# Side-chain substitutions in a minibinder against ribosomal protein bL21

The starting design was a helical minibinder of 71 residues, modelled with its second and third helices lying across the strands and adjoining loops of bL21, a protein of the bacterial large ribosomal subunit.

Starting design: SNESPAASIRRGLREERRVRRYARAGRVDDALRVLNAYASRLNKMPNGPESDAHFRIMVRMLRAIRAAAAQ

Target: MFAIIETGGKQYKVSPDDKVKVGKLGPKEGFEVGHQVVMDKVLAISDDNKVTVGTPYVSGATVKVQVLSNGRTKKIEIFKMKPRKAHRKHGTHRQGFTIIKVDEIVGGSNGA

Co-folded model of the target and the binder:
Amino acid sequence: MFAIIETGGKQYKVSPDDKVKVGKLGPKEGFEVGHQVVMDKVLAISDDNKVTVGTPYVSGATVKVQVLSNGRTKKIEIFKMKPRKAHRKHGTHRQGFTIIKVDEIVGGSNGA
Amino acid sequence: SNESPAASIRRGLREERRVRRYARAGRVDDALRVLNAYASRLNKMPNGPESDAHFRIMVRMLRAIRAAAAQ
């Protein structure tokens, strides 16, 4: 069983007990470790041999996750190994990320 | 299977074309069957560049099916 969720404009394949690196969640300083997040942008749920597809999202479906850690990528620096360009911009870039643990996939084709 | 990564990805692209044909024909259940089999194989694949490429193919399949289902 897995779901496809959308967060931060990206799609992720998630299964119960997975640890997944996603784009930064929550406020500027990030959520505390153990904080529960409910993902409601569920694009699809695959349960054994059946995929339920959202239009645009699977109605009533959520994925419950908890925050394991927050981080940033290293600075990306412009290297001098390539020929210099007249319009090359100088910059550093750090992308925030969150490591989540997937606790539960709820809803979809479950008729309950 | 012991298929090379390049051959595996080429097969995935062929399956994407099949899903798109089904979707254009309004055959949503047939497209879902292909997507279902694809998702099952991907679930068994080790994480890495090959599985990432297959996941991107699967997302495109999903988008085609979603568009057809909304018609």

On binder helix 2, Leu32 rested on target Val53, Leu35 on target Val51, Ala39 on target Phe2 and Leu42 on target Lys13, while Asn36 and Asn43 supplied hydrogen bonds. On helix 3, Phe55, Met58, Val59 and Leu62 covered a largely nonpolar surface around target Ile4 and Leu43, and binder Arg66 reached the loop at target Gly54 and Pro56. All structures and binding effects described here were computed, not measured. Each design was built from and compared with the best one so far, called the reference.

1. L42F put an aromatic ring in place of the helix 2 leucine that lay against target Lys13. Predicted association was disfavored relative to the reference. No reliable pose emerged, so it could only be suggested that a rigid ring fitted poorly beside the lysine.

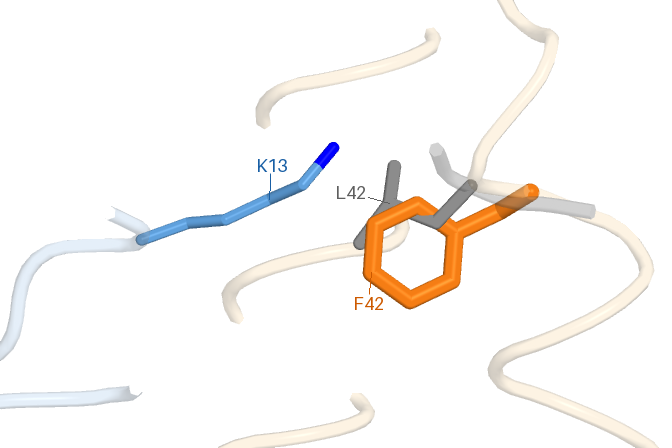
L42F beside target Lys13, with the old side chain in gray, the new one in orange and the target residue in blue. Only one of the repeated predictions is pictured each time, with dashes for its possible hydrogen bonds; the text follows the consensus of the predictions, so the two can differ.

2. F55D replaced the helix 3 phenylalanine that spanned target Ile4, Gln11, Tyr12 and Lys13. Engagement with the target was predicted to fade. The complex could not be placed with confidence, perhaps because a carboxylate is costly to shield from water beside the nonpolar target Ile4.

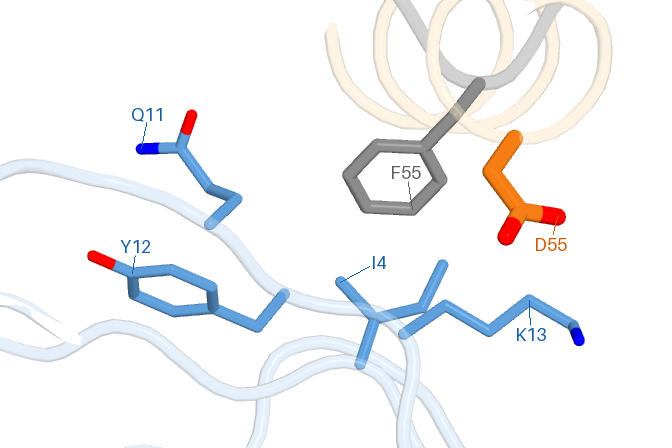
F55D with target Ile4, Gln11, Tyr12 and Lys13.

3. M58Y exchanged the helix 3 methionine touching target Phe2 and Ile4 for tyrosine. Predicted affinity went down. The pose was uncertain, but the tyrosine may have brought its hydroxyl into a greasy site without a suitable hydrogen-bond partner.

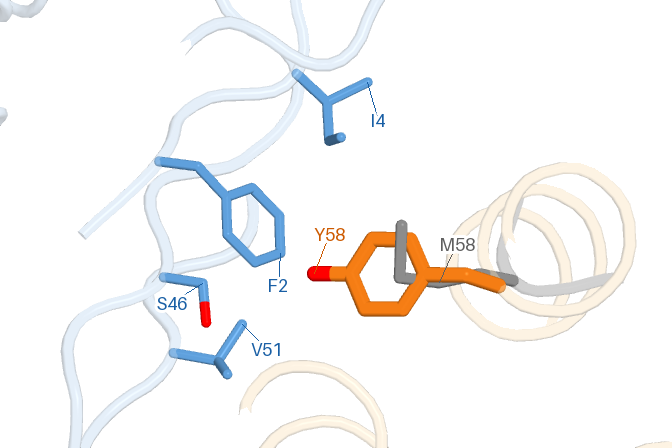
M58Y with target Phe2, Ile4, Ser46 and Val51.

4. L35S shortened the helix 2 side chain that sat on target Val51. In silico, it looked like a downgrade. No dependable arrangement was found, and the small, polar serine probably could not cover the valine as leucine had.

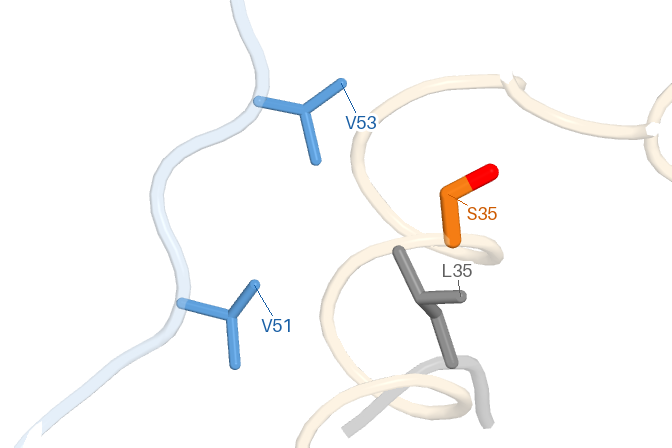
L35S with target Val51 and Val53.

5. L32W enlarged the helix 2 residue resting on target Val53. Modelled association was strongly disfavored relative to the reference. The binder had no convincing placement, possibly because the bulky indole kept the helix from seating properly.

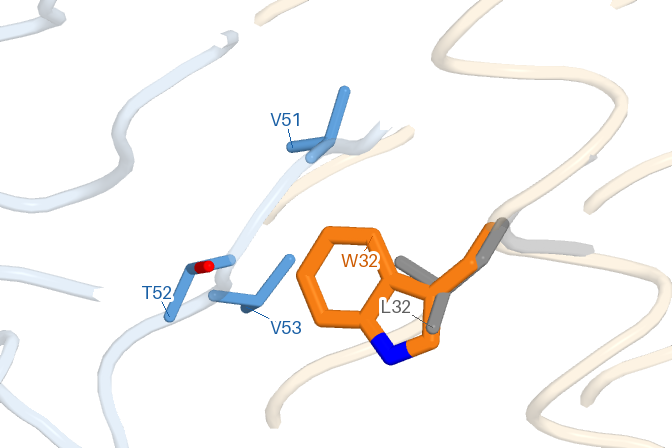
L32W, laid onto the earlier design's pose, with target Val51, Thr52 and Val53.

6. L35H placed histidine where leucine met target Val51. Engagement was expected to fade sharply, and the pose was left unresolved. Since both a small and a large polar residue had fared worse here, the position seemed to need a nonpolar partner for the valine.

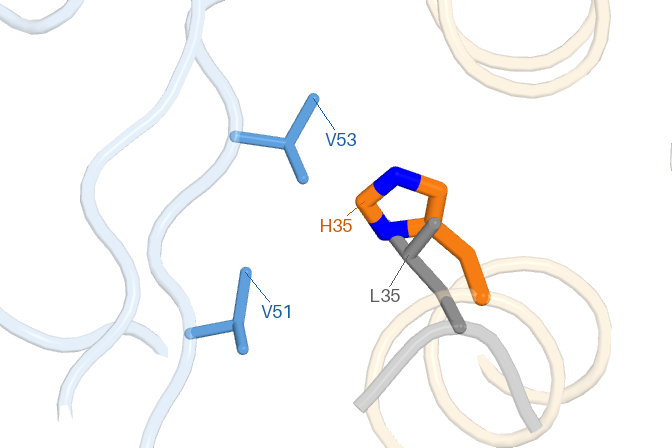
L35H with target Val51 and Val53.

7. N43E changed the helix 2 asparagine that leaned on target Lys13 and hydrogen-bonded to it. Predicted affinity went up, and this design became the reference. Binder Glu43 instead bonded to the backbone of target Met1 and lay against target Phe2, plausibly helped by the positive charge of the target's amino terminus. Elsewhere, binder Ser40 gained a hydrogen bond to target Asn49, and binder Arg66 traded its bond to the target Gly54 backbone for simple contact.

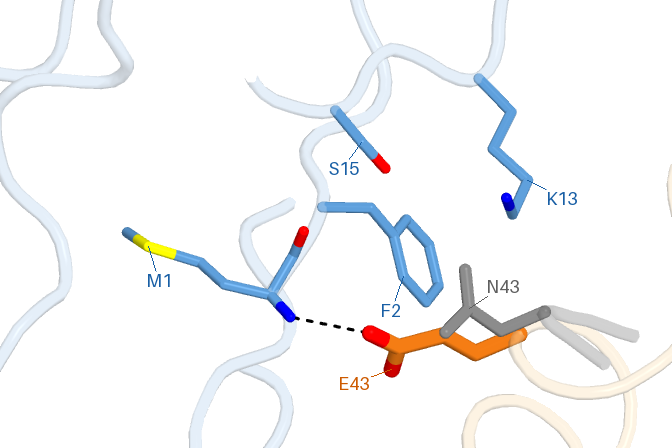
N43E with target Met1, Phe2, Lys13 and Ser15.

8. R63Y replaced a helix 3 arginine that only grazed target Gln11. In silico, it looked like a large upgrade, and it joined N43E in the reference. Binder Tyr63 hydrogen-bonded to target Gln11 and settled against both that residue and target Leu43. Tyrosine probably suited this mixed surface by offering a ring to the leucine and a polar group to the glutamine.

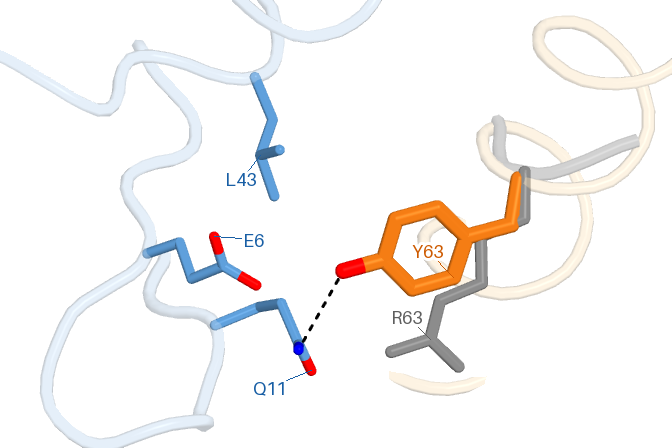
R63Y with target Glu6, Gln11 and Leu43.

9. E43K reversed the charge of binder Glu43, which now touched target Met1 and Phe2 and bonded to the Met1 backbone. Computed association was less favorable than for the reference. Lysine kept only the Phe2 contact, although binder Asn36 and Leu62 picked up contacts with target Val51 and Ile4, respectively. The missing bond and a positive charge near the amino terminus likely outweighed those gains.

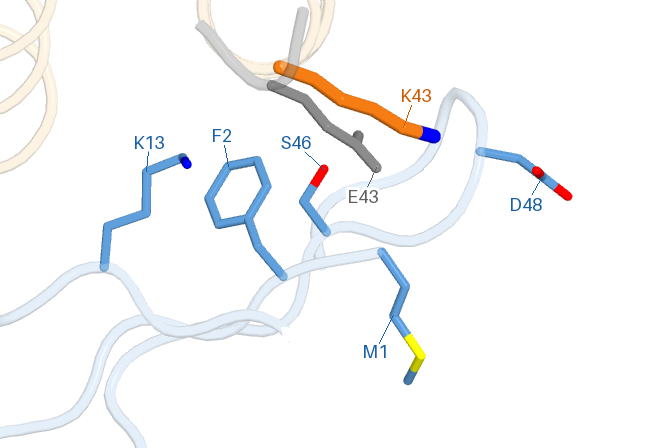
E43K with target Met1, Phe2, Lys13, Ser46 and Asp48.

10. E43P put proline in place of the same glutamate, next to target Met1 and Phe2. Predicted engagement fell away steeply. Proline made no lasting contact, and although binder Leu32 regained target Val53, binder Ala39, Ser40 and Leu42 lost target Phe2, Asn49 and Lys13, respectively. Lacking a backbone amide hydrogen, proline probably distorted this stretch of helix 2.

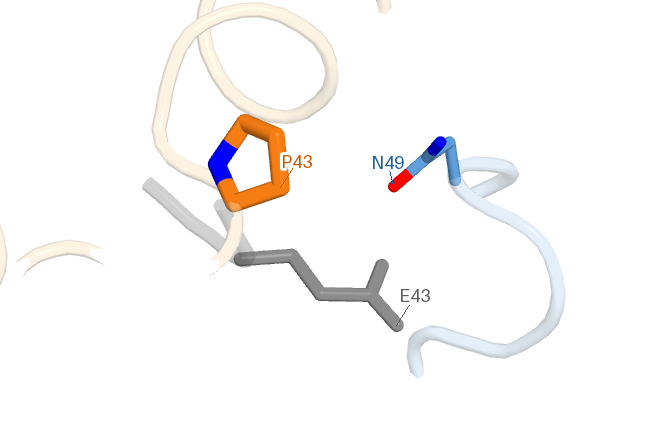
E43P, with the old binder laid onto the new pose and target Asn49 drawn.

11. N36V altered the helix 2 asparagine that touched target Lys50 and hydrogen-bonded to the backbone of target Val51. Predicted affinity dropped. The new valine met target Asn49 and Val51, but its side chain could not form the bond, and binder Leu35 lost its hold on Val51. Nonpolar contact was apparently a poor trade for an amide that satisfied the target's backbone.

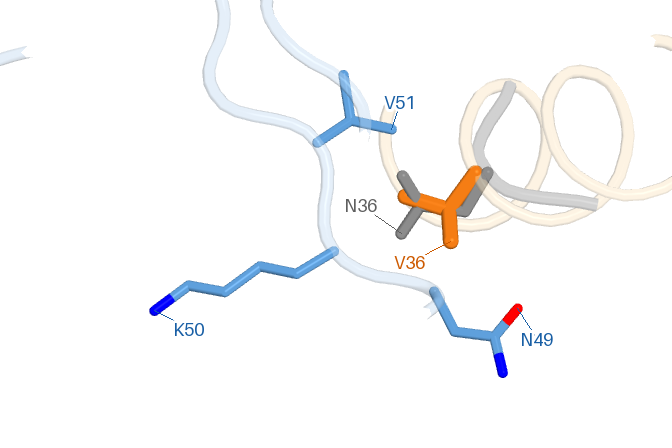
N36V with target Asn49, Lys50 and Val51.

12. L42M swapped the leucine beside target Lys13 for an unbranched side chain. The calculation pointed to a downgrade. Methionine still met the lysine, and binder Asn36 added contact with target Val51, so the contacts did not explain the loss. The more flexible methionine may have cost more to hold in place.

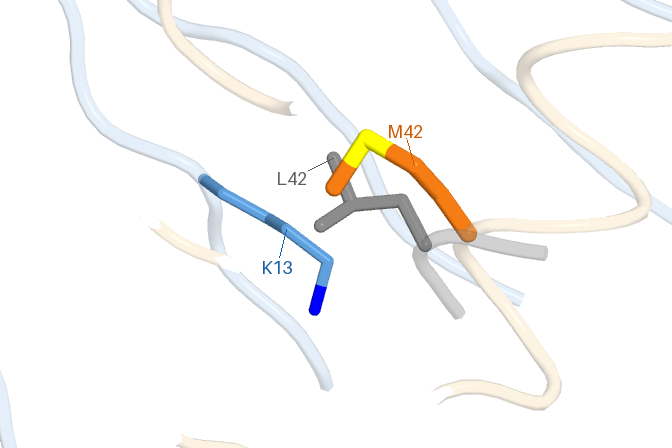
L42M with target Lys13.

13. A39Q lengthened the helix 2 residue that sat against target Phe2. Predicted association was far less favorable than for the reference. No trustworthy pose was obtained. The helix probably approached the phenylalanine closely enough to admit a methyl group but not a long polar side chain.

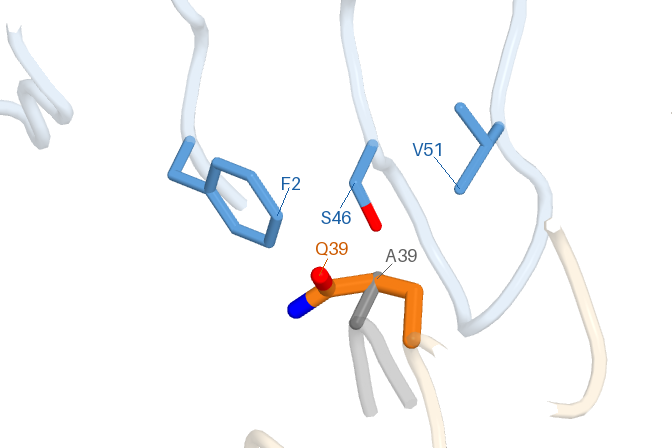
A39Q with target Phe2, Ser46 and Val51.

14. E43W introduced tryptophan where glutamate bonded to the target Met1 backbone and touched target Met1 and Phe2. Modelled engagement weakened greatly. Tryptophan retained Phe2 but not Met1, and binder Leu42 parted from target Lys13. New interactions at binder Leu32, Asn36 and Arg66 did not compensate. Of the residues tried here, only glutamate bonded to Met1, which suggested that this polar interaction mattered more than bulk.

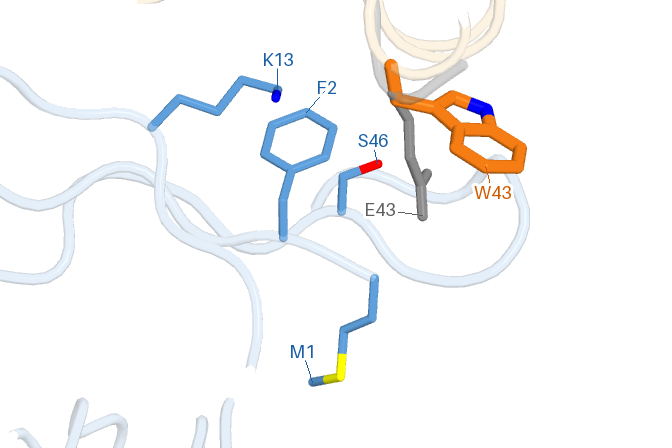
E43W with target Met1, Phe2, Lys13 and Ser46.

15. F55V put valine in place of the ring that covered target Ile4, Gln11, Tyr12 and Lys13. Predicted affinity rose, and the substitution was carried into the reference. Binder Val55 only brushed target Ile4, Gln11 and Lys13, but Asn47 in the binder's loop gained a hydrogen bond to that lysine, and binder Met58 reached target Val51. Binder Tyr63 lost its bond to target Gln11 and its contact with target Leu43. A smaller residue that, unlike aspartate, stayed nonpolar may have let the binder settle better overall.

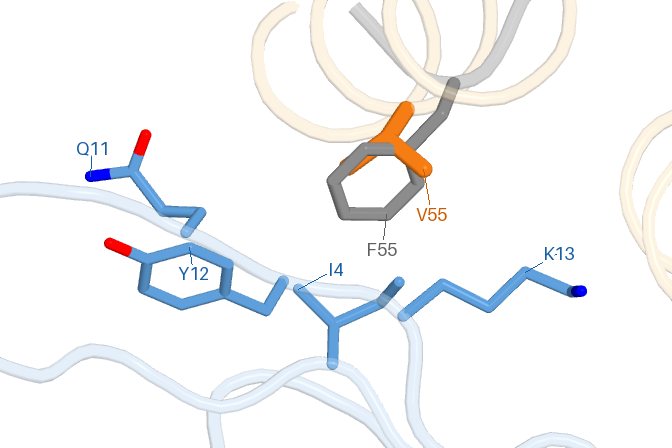
F55V with target Ile4, Gln11, Tyr12 and Lys13.

16. M58F replaced the methionine now lying on target Phe2, Ile4 and Val51. In silico, it looked like a wash, and the reference kept methionine. Phenylalanine met the same partners, while the backbone of binder Leu42 gained a hydrogen bond to target Lys13. Tolerance of this ring pointed to the hydroxyl as the difficulty in M58Y, though that design had been built on a different reference.

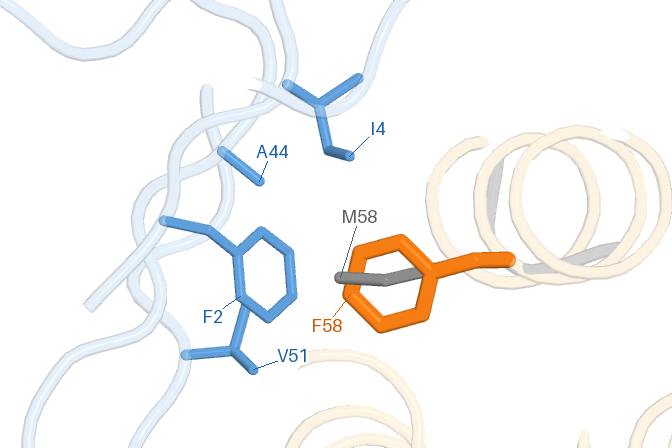
M58F with target Phe2, Ile4, Ala44 and Val51.

17. L32W was made on the current reference, in which the leucine scarcely reached target Val53. Engagement was predicted to fade markedly. Tryptophan did lie against Val53, and binder Val59 and Arg66 gained interactions, but binder Leu35 lost target Val51 and binder Leu62 lost target Ala44. The large ring seemed to make its own contact at the expense of the neighboring leucines.

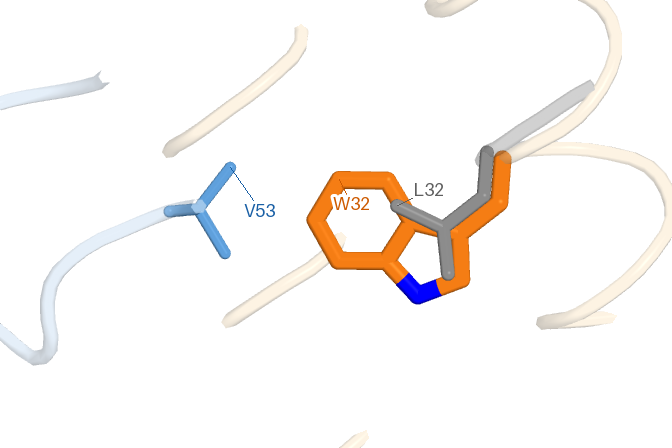
L32W with target Val53.

The best design overall carried N43E, F55V and R63Y. It was predicted to bind far better than the starting design, and its interface was modelled with confidence.

Final design: SNESPAASIRRGLREERRVRRYARAGRVDDALRVLNAYASRLEKMPNGPESDAHVRIMVRMLYAIRAAAAQ

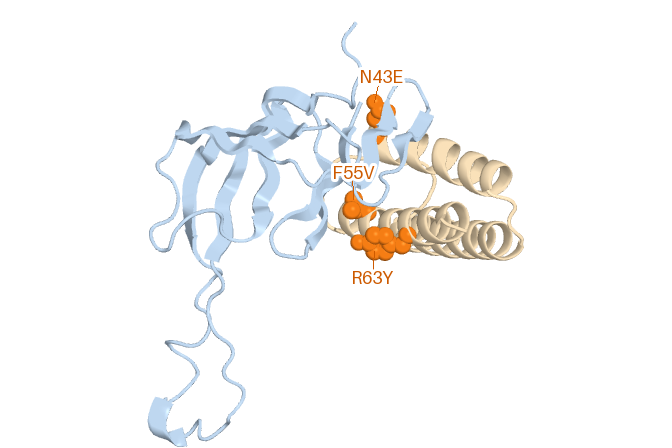
The whole final complex, with the target in pale blue, the binder in pale orange and the side chains that differ from the start as orange spheres.

The predictions favored a nonpolar center laid over the target's strands: binder Leu35 on target Val51, a small Ala39 against target Phe2, and methionine or phenylalanine at binder position 58 over target Phe2, Ile4 and Val51. Leucine was preferred at binder position 42, beside target Lys13. Binder Val59, Leu62 and Arg66 also carried the interface but were never varied. A compact nonpolar valine was favored at binder position 55, and tyrosine over arginine at 63, although the tyrosine's initial contacts did not all persist.

Around that center, the predictions favored polar side chains with specific partners, above all binder Asn36 for the target Val51 backbone and binder Glu43 for the target Met1 backbone. Binder Ser40 also bonded to target Asn49, and binder Asn47 to target Lys13 and Asp18. On the binder, the predictions argued against polar residues at 35, aspartate at 55, tyrosine at 58, added bulk at 32, 39 or 42, and giving up the hydrogen bonds at 36 and 43, especially for proline or tryptophan at 43.